# Reading the interface between a minibinder and a Vibrio phage tail assembly protein

The binder covers a mostly helical surface of its target, a phage tail assembly protein from Vibrio. Several helices and their adjoining loops present a mixture of hydrophobic, polar and charged side chains there.

Target sequence: MWKPIEVTLCWPVKDDKDQEIKVLVLKPITRGDHKAVLDEVNAEDERKVFEKFASISCGLTADEVKRLSYPDYNSLIRHLSDYVARPASFFAEQDGKKINADSPELLVPIKGDTGEQITQITLKVPTVQSVDIMNALPDNQEAKTEWLTQDCSGLSKAELSRLSTQDWNQLQGRLNDFLNKTADYFLAETSK

Starting minibinder, 63 residues long: TYKEHVAKLSPEEREHAMRLLRIIYGPLLGITPDMSDDEVLDIIDRHVEEGDVVYFPELVRPR

Predicted complex (target, then binder):
Amino acid sequence: MWKPIEVTLCWPVKDDKDQEIKVLVLKPITRGDHKAVLDEVNAEDERKVFEKFASISCGLTADEVKRLSYPDYNSLIRHLSDYVARPASFFAEQDGKKINADSPELLVPIKGDTGEQITQITLKVPTVQSVDIMNALPDNQEAKTEWLTQDCSGLSKAELSRLSTQDWNQLQGRLNDFLNKTADYFLAETSK
Amino acid sequence: TYKEHVAKLSPEEREHAMRLLRIIYGPLLGITPDMSDDEVLDIIDRHVEEGDVVYFPELVRPR
């Protein structure tokens, strides 16, 4: 079971209630929360992205982030960047584990729409018809990505929004392979 | 690739996209402020191709 990263501050700070913060525990960020942050950000607000990620992941207010020592802030943003940009395999490999890209075990199990625990996703390979349907959607790459991911994973939009960004990223990496690699690429993987 | 999608953006959209890309990937990939946008795009696209980081179409969407 994967454990959230803990950042021990070299220079502890006070929270907004004058209590000392010594360690930040970085909860996974969900795909839904990540998308909401990116949709909210515009040209005037782009610098606040990590403040929003820090608020979601470890509960820091914007003022608390500003009080961090710069070296501790650098550590925080490095770990948050890993969370949002790295696939689940990056974290699993740190524990010596390999994730099956076609049937990934989730780094962070999620609840299904009816309350069941989802621990693994098996991806079906998109067909030419699947891609035609995706391409016929309005010219909105986010909507195309969401549709294809739902189609290939069998998960609802709501279930996908509850995935950790690491697990979402893992799925996106393999779907990208399906769309862009020839069969020889996949045959070479099996033959290793 | 990011480079291909950024090339399709207006100058204002491109500036916004590049700021977001530098924010999201900079801490991971050693991107410095003195790097050109083309250098930044080449670095990010290489790491996406290698599977180290993931492509986010939201960062380069037309506005």
């Amino acid at each position: 079971m994967w454990k959230p990263i803990e950042v021990t501050l070299c220079w502890p700070v006070k929270d907004d209630k004058d209590q000392e913060i010594k360690v930040l525990v970085l909860k996974p960020i969900t795909r839904g929360d990540h998308k909401a942050v990116l949709d909210e950000v515009n040209a005037e607000d782009e610098r606040k992205v990590f403040e929003k990620f820090a608020s979601i992941s470890c509960g820091l207010t914007a003022d608390e982030v500003k009080r961090l020592s710069y070296p501790d802030y650098n550590s925080l943003i490095r770990h948050l960047s890993d969370y949002v940009a790295r696939p689940a395999s990056f974290f699993a490999e740190q524990d010596g584990k390999k994730i099956n890209a076609d049937s990934p075990e989730l780094l962070v199990p999620i609840k299904g729409d009816t309350g069941e625990q989802i621990t693994q996703i098996t991806l079906k390979v998109p067909t030419v018809q699947s891609v035609d349907i995706m391409n016929a959607l309005p010219d909105n790459q986010e909507a195309k990505t969401e549709w294809l991911t739902q189609d290939c994973s069998g998960l609802s939009k709501a279930e996908l929004s509850r995935l950790s960004t690491q697990d979402w990223n893992q799925l996106q990496g393999r779907l990208n392979d399906f769309l862009n690699k020839t069969a020889d690429y996949f045959l070479a993987e099996t033959s290793k | 690739t990011y480079k291909e999608h950024v090339a399709k953006l207006s100058p204002e959209e491109r500036e916004h996209a590049m700021r977001l890309l530098r924010i999201i990937y900079g801490p991971l990939l050693g991107i410095t402020p003195d790097m050109s946008d083309d250098e930044v795009l080449d670095i990010i696209d290489r790491h996406v191709e290698e599977g180290d980081v993931v492509y986010f179409p939201e960062l380069v969407r037309p506005r």

All structures and effects on binding described here are predicted by computation, and none has been measured. Each step makes one or more swaps in the incumbent, the best design so far. Swapped residues always belong to the binder.

## The binder's C-terminal loop and second helix

What happens when Val53, in the loop, changes to Tyr?

The variant ranks lower than the start and is dropped. Neither design has a reliable placement on the target, so contacts cannot explain the cost of the larger, aromatic side chain.

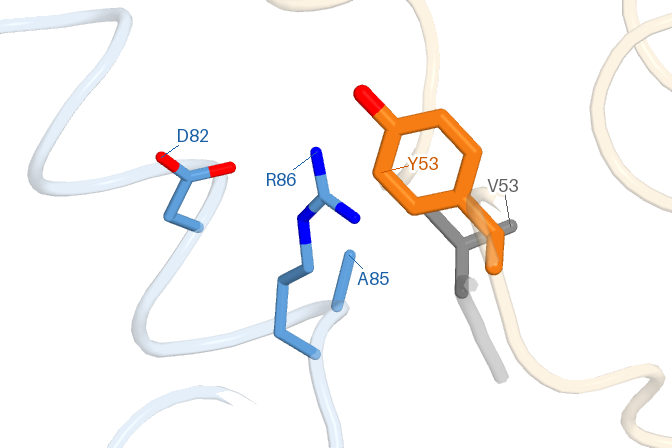
Val53 to Tyr, with the old side chain in gray, the new one in orange, and target residues Asp82, Ala85 and Arg86 in blue. Only one of the repeated predictions is pictured each time, with dashes for its possible hydrogen bonds; the text follows the consensus of the predictions, so the two can differ.

How does Ile23 to Ala, in the second helix, compare?

It scores about level with the start, which remains the incumbent. The binder's position is still uncertain, so this says little about the side chain's role.

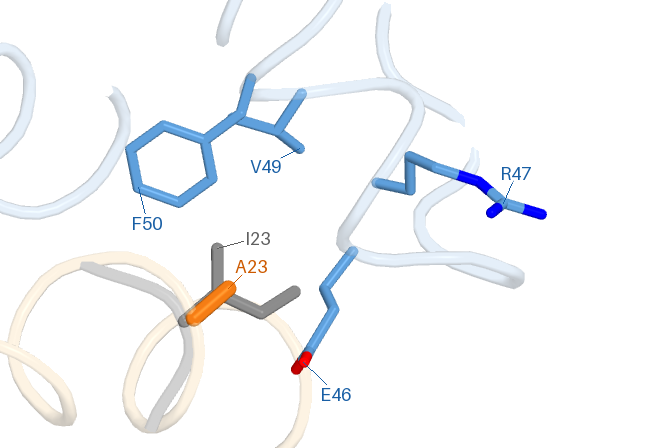
Ile23 to Ala, with target residues Glu46, Val49 and Phe50.

What follows from the loop swap Phe56 to Gln?

This design scores far above the start and becomes the incumbent. The binder now has a well-defined placement, in which Gln56 hydrogen bonds to the target's His34 and to the backbone of its Val84. An amide can donate and accept hydrogen bonds, so it probably satisfies polar groups that a phenyl ring cannot.

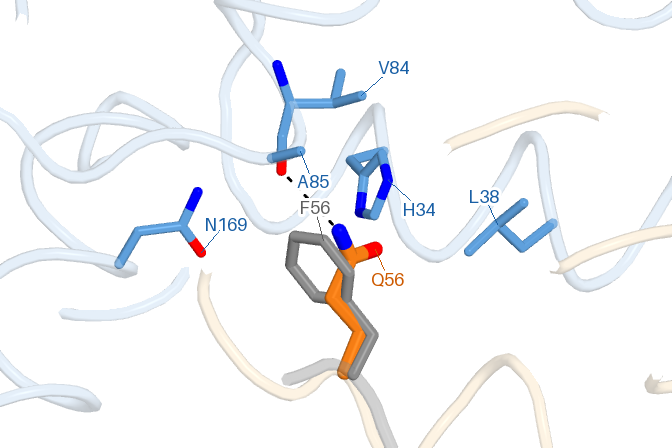
Phe56 to Gln, with target residues His34, Val84 and Asn169.

## The face of the second helix and loop positions 57 and 58

Where does a design with both Ile23 to Glu and Pro57 to Val rank?

It ranks far lower, and the incumbent stays. Ile23 had rested against the target's Ala43, Glu46, Val49 and Phe50, and Pro57 against its Gln141 and Glu142, but the variant cannot be placed reliably. A carboxylate may suit that partly hydrophobic, partly acidic patch poorly, or the loop may miss proline's rigidity. The pair does not separate these possibilities.

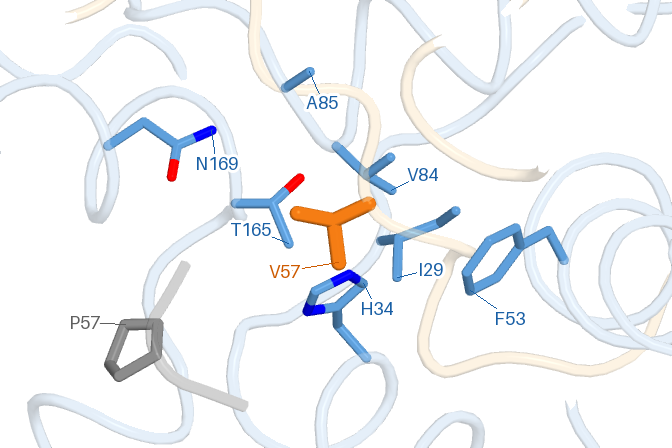
Pro57 to Val, laid onto the earlier design's pose, with target residues His34, Phe53, Val84 and Asn169.

What about Leu28 to Lys in the helix, together with Glu58 to Ile in the loop?

The pair is predicted to be very harmful and is not kept. In the incumbent, Leu28 lies against the target's Ser81 and Asp82, while Glu58 forms a salt bridge with its Arg31 and sits beside the like charge of its Glu142. The variant has no settled position. Isoleucine cannot make that bridge, although either swap could account for the loss.

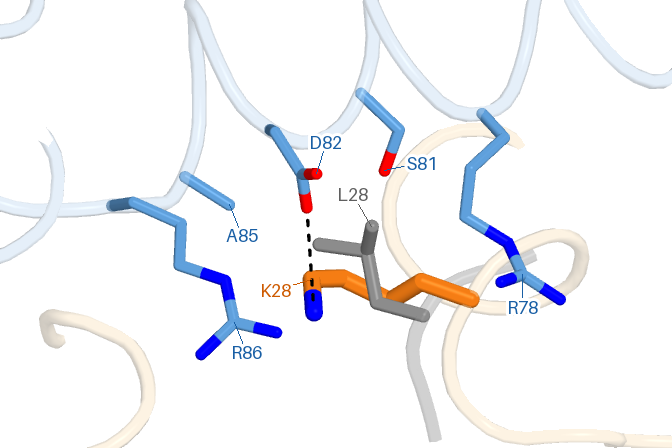
Leu28 to Lys, with target residues Arg78, Ser81, Asp82 and Arg86.

How do the neighboring swaps Ile23 to Gln and Ile24 to Trp fare?

Together they score far below the incumbent and are discarded. Ile24 had touched the target's Phe53 and Val84, with a backbone hydrogen bond to its Ser81, and Ile23 had covered the patch around its Val49 and Phe50. No dependable placement remains. Added polarity at 23, added bulk at 24, or both may spoil this hydrophobic fit.

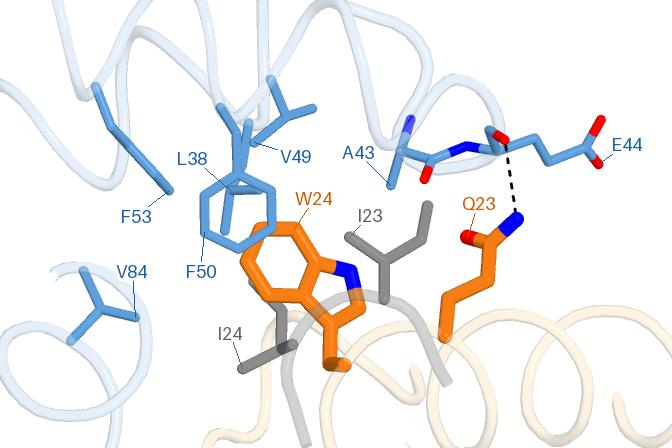
Ile23 to Gln and Ile24 to Trp, with target residues Val49, Phe50, Phe53 and Val84.

What does Pro27 to Ala do in the same helix?

It is predicted to be harmless but brings no clear gain, so proline stays. Pro27 contacts the target's Ser81 and makes a backbone hydrogen bond to its Arg78. Alanine only grazes Arg78, while the binder's Val54 gains contact with the target's Gln172. The proline's contacts thus appear dispensable.

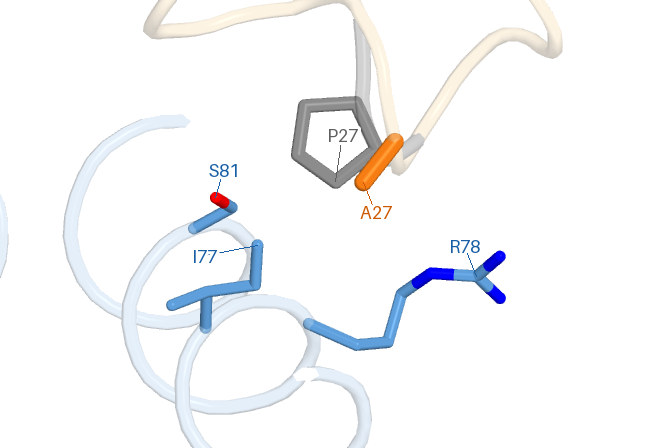
Pro27 to Ala, with target residues Ile77, Arg78 and Ser81.

And if Leu28 changes to Trp?

The swap is computed to be strongly unfavorable, and leucine remains. Its fit against the target's Ser81 and Asp82 gives way to an uncertain placement of the whole binder. The indole ring may be too bulky to lie against this target helix.

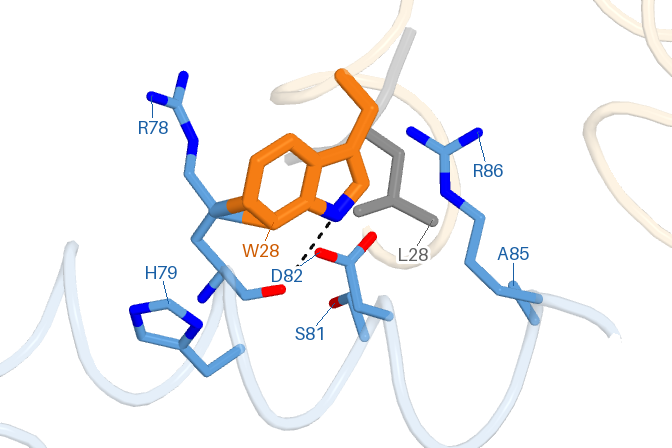
Leu28 to Trp, with target residues Arg78, Ser81, Asp82 and Arg86.

## Around the target's Ala85 and Arg86

What is the effect of Val54 to Thr in the loop?

The design ranks higher and takes over as incumbent. Both residues form a backbone-to-backbone hydrogen bond with the target's Ala85 and touch its Asn169, but threonine gives up valine's contact with its Pro87. Threonine has a similar branched shape with a hydroxyl in place of a methyl, which may suit the polar surroundings, though no new hydrogen bond appears.

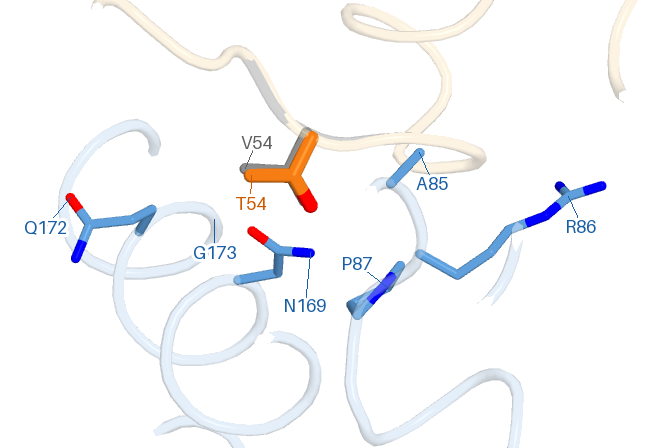
Val54 to Thr, with target residues Ala85, Pro87 and Asn169.

How does Leu28 to Lys perform on its own?

It scores far below the incumbent and is set aside. Leucine's contacts with the target's Ser81 and Asp82 are replaced by no clear arrangement, perhaps because lysine brings positive charge near the target's Arg78 and Arg86. Since this swap alone is so costly, the earlier pair says little about Glu58 to Ile.

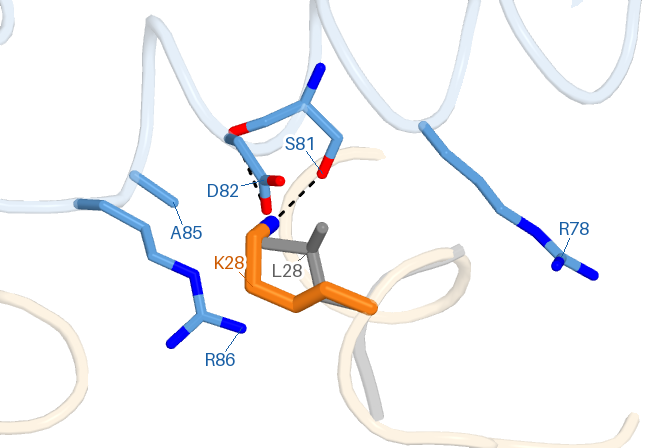
Leu28 to Lys, with target residues Arg78, Asp82, Ala85 and Arg86.

What comes of combining Thr54 to Pro and Arg61 to Lys, both in the loop?

The combination ranks far lower and is not carried forward. The binder loses its defined position. Proline has no backbone NH and restricts the chain, which could disturb the hydrogen bond to the target's Ala85. Arg61 had formed salt bridges with the target's Asp39 and Glu142, despite lying near its Lys35, and lysine may span those acids less well. Neither swap is tested alone.

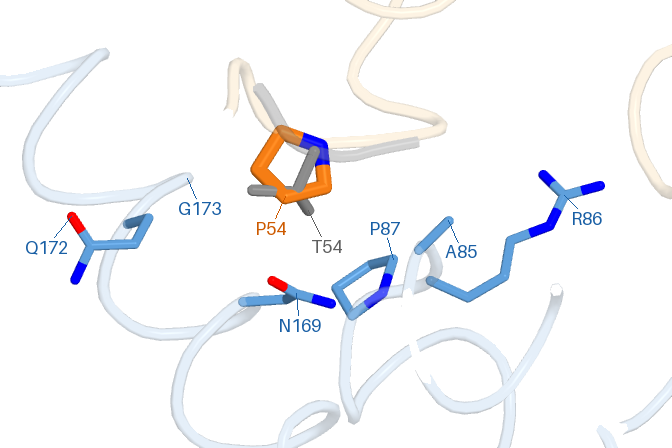
Thr54 to Pro, with target residues Ala85, Arg86, Pro87 and Asn169.

## The edges of the interface

How does the design respond to His5 to Phe in the first helix?

The swap is predicted to be very harmful, so histidine stays. His5 only brushes the target's Gln141, and phenylalanine makes no lasting target contact. Elsewhere, the binder's His16 and Arg19 lose the target's Ala43, and Ile24 loses its Phe53. Meanwhile Gln56 gains a hydrogen bond to the target's Asn169, and Glu58 gains packing against its Arg31 and Gln141. This suggests that the binder shifts at the second helix's expense.

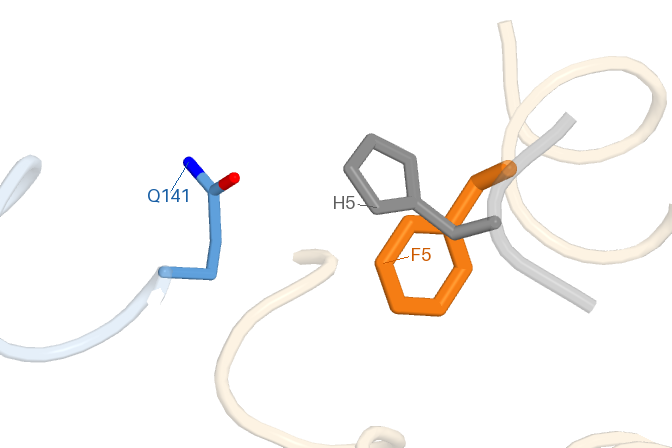
His5 to Phe, with target residue Gln141.

Where does the loop swap Gly51 to Leu land?

It scores far below the incumbent and is dropped. Glycine makes only glancing contact with the target's Pro87, yet with leucine the binder cannot be positioned with confidence. Contacts do not explain this, but the loop may need a backbone shape that glycine adopts more easily.

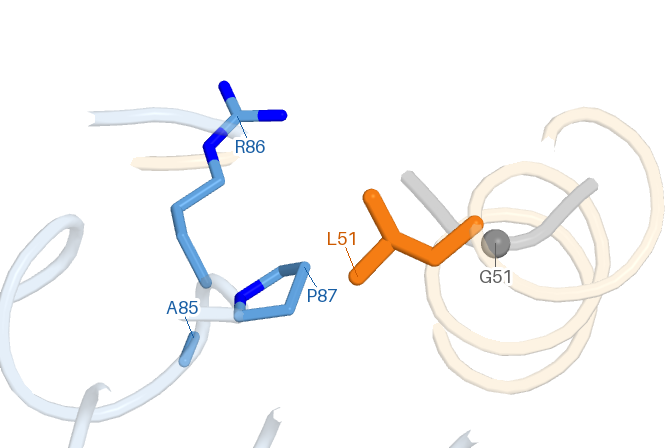
Gly51 to Leu, laid onto the earlier design's pose, with target residues Ala85, Arg86 and Pro87.

## The second helix against the target's Ser81 and Asp82

What does Leu28 to Tyr bring?

It is computed to be strongly unfavorable, leaving the incumbent in place. As with tryptophan, leucine's fit against the target's Ser81 and Asp82 is lost along with any reliable placement. A large, flat ring again seems to be a poor shape for this spot.

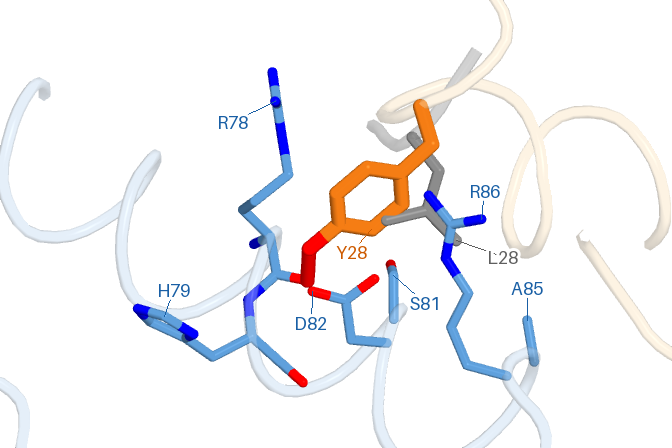
Leu28 to Tyr, with target residues Arg78, His79, Ser81 and Asp82.

How about Leu28 to Arg?

This variant ranks lower and is not kept, though the drop is smaller than with lysine. Arginine loses the target's Ser81, lies against its Asp82 and Arg86, and forms a salt bridge with Asp82. The nearby positive charges of the target's Arg78 and Arg86 may offset that bridge. Among other shifts, the binder's Arg19 and Val53 lose the target's Ala43 and Arg86, respectively, while Pro57 gains its Thr145.

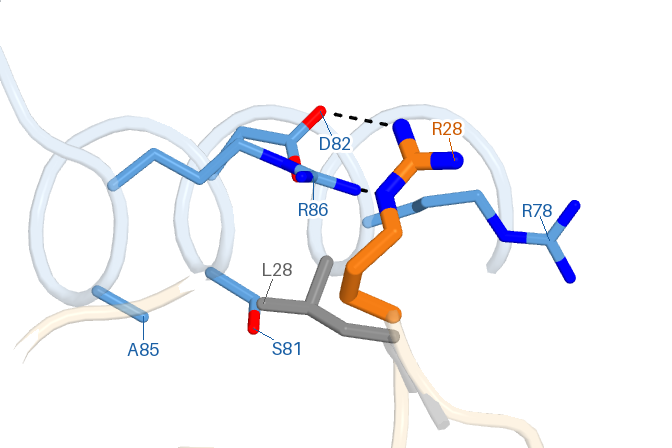
Leu28 to Arg, with target residues Arg78, Asp82 and Arg86.

What results from Ile23 to Ala together with Leu28 to Ile?

The pair is predicted to be very helpful and gives the new incumbent. Ile28 keeps the target's Ser81 and Asp82 and also reaches its Arg78 and Arg86, plausibly fitting between them without adding charge. Ala23 retains only the target's Glu46, which the binder's Arg19 now also touches, while Leu20 loses the target's Ala43. Ile23 to Ala alone was neutral earlier, but in a design with no defined placement, so neither swap can take sole credit.

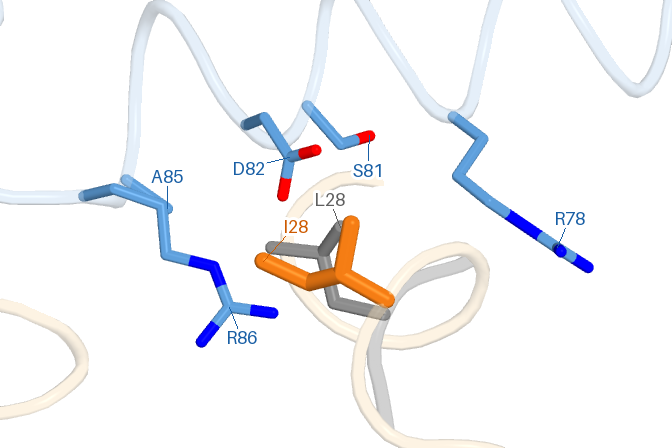
Leu28 to Ile, with target residues Arg78, Ser81, Asp82 and Arg86.

## The whole interface

The best design overall carries Ile23 to Ala, Leu28 to Ile, Val54 to Thr and Phe56 to Gln. It ranks far higher than the start, and its interface is predicted with confidence.

Final sequence: TYKEHVAKLSPEEREHAMRLLRAIYGPILGITPDMSDDEVLDIIDRHVEEGDVTYQPELVRPR

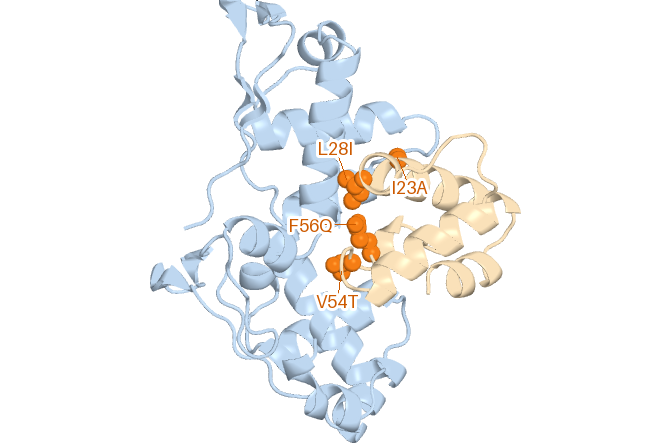
The final complex, with the target in pale blue, the binder in pale orange, and side chains that differ from the start as orange spheres.

The predictions favor a binder that holds this target with a helix and a loop. On the helix, they favor aliphatic side chains: Ile24 against the target's Phe53 and Val84, and Ile28 along its Arg78, Ser81, Asp82 and Arg86, paired with a small Ala23. Position 27 accepts proline or alanine.

In the loop, the clearest preference is for Gln56, whose amide can hydrogen bond to the target's His34 and Val84 backbone. Position 54 favors a small polar threonine, with its backbone bonded to the target's Ala85. The binder's Glu49, Asp52 and Glu58 make modelled salt bridges to the target's Lys181, Arg86 and Arg31, respectively, and Arg61 to its Asp39 and Glu142, although no step isolates their value.

The predictions disfavor large aromatic or positively charged residues at 28, leucine at 51, phenylalanine at 5 and, in the starting design, tyrosine at 53. Polar residues at 23, tryptophan at 24, proline at 54 and valine at 57 are suspect, but appear only in paired swaps. Even positions that hardly meet the target, such as 5 and 51, can matter greatly to predicted binding.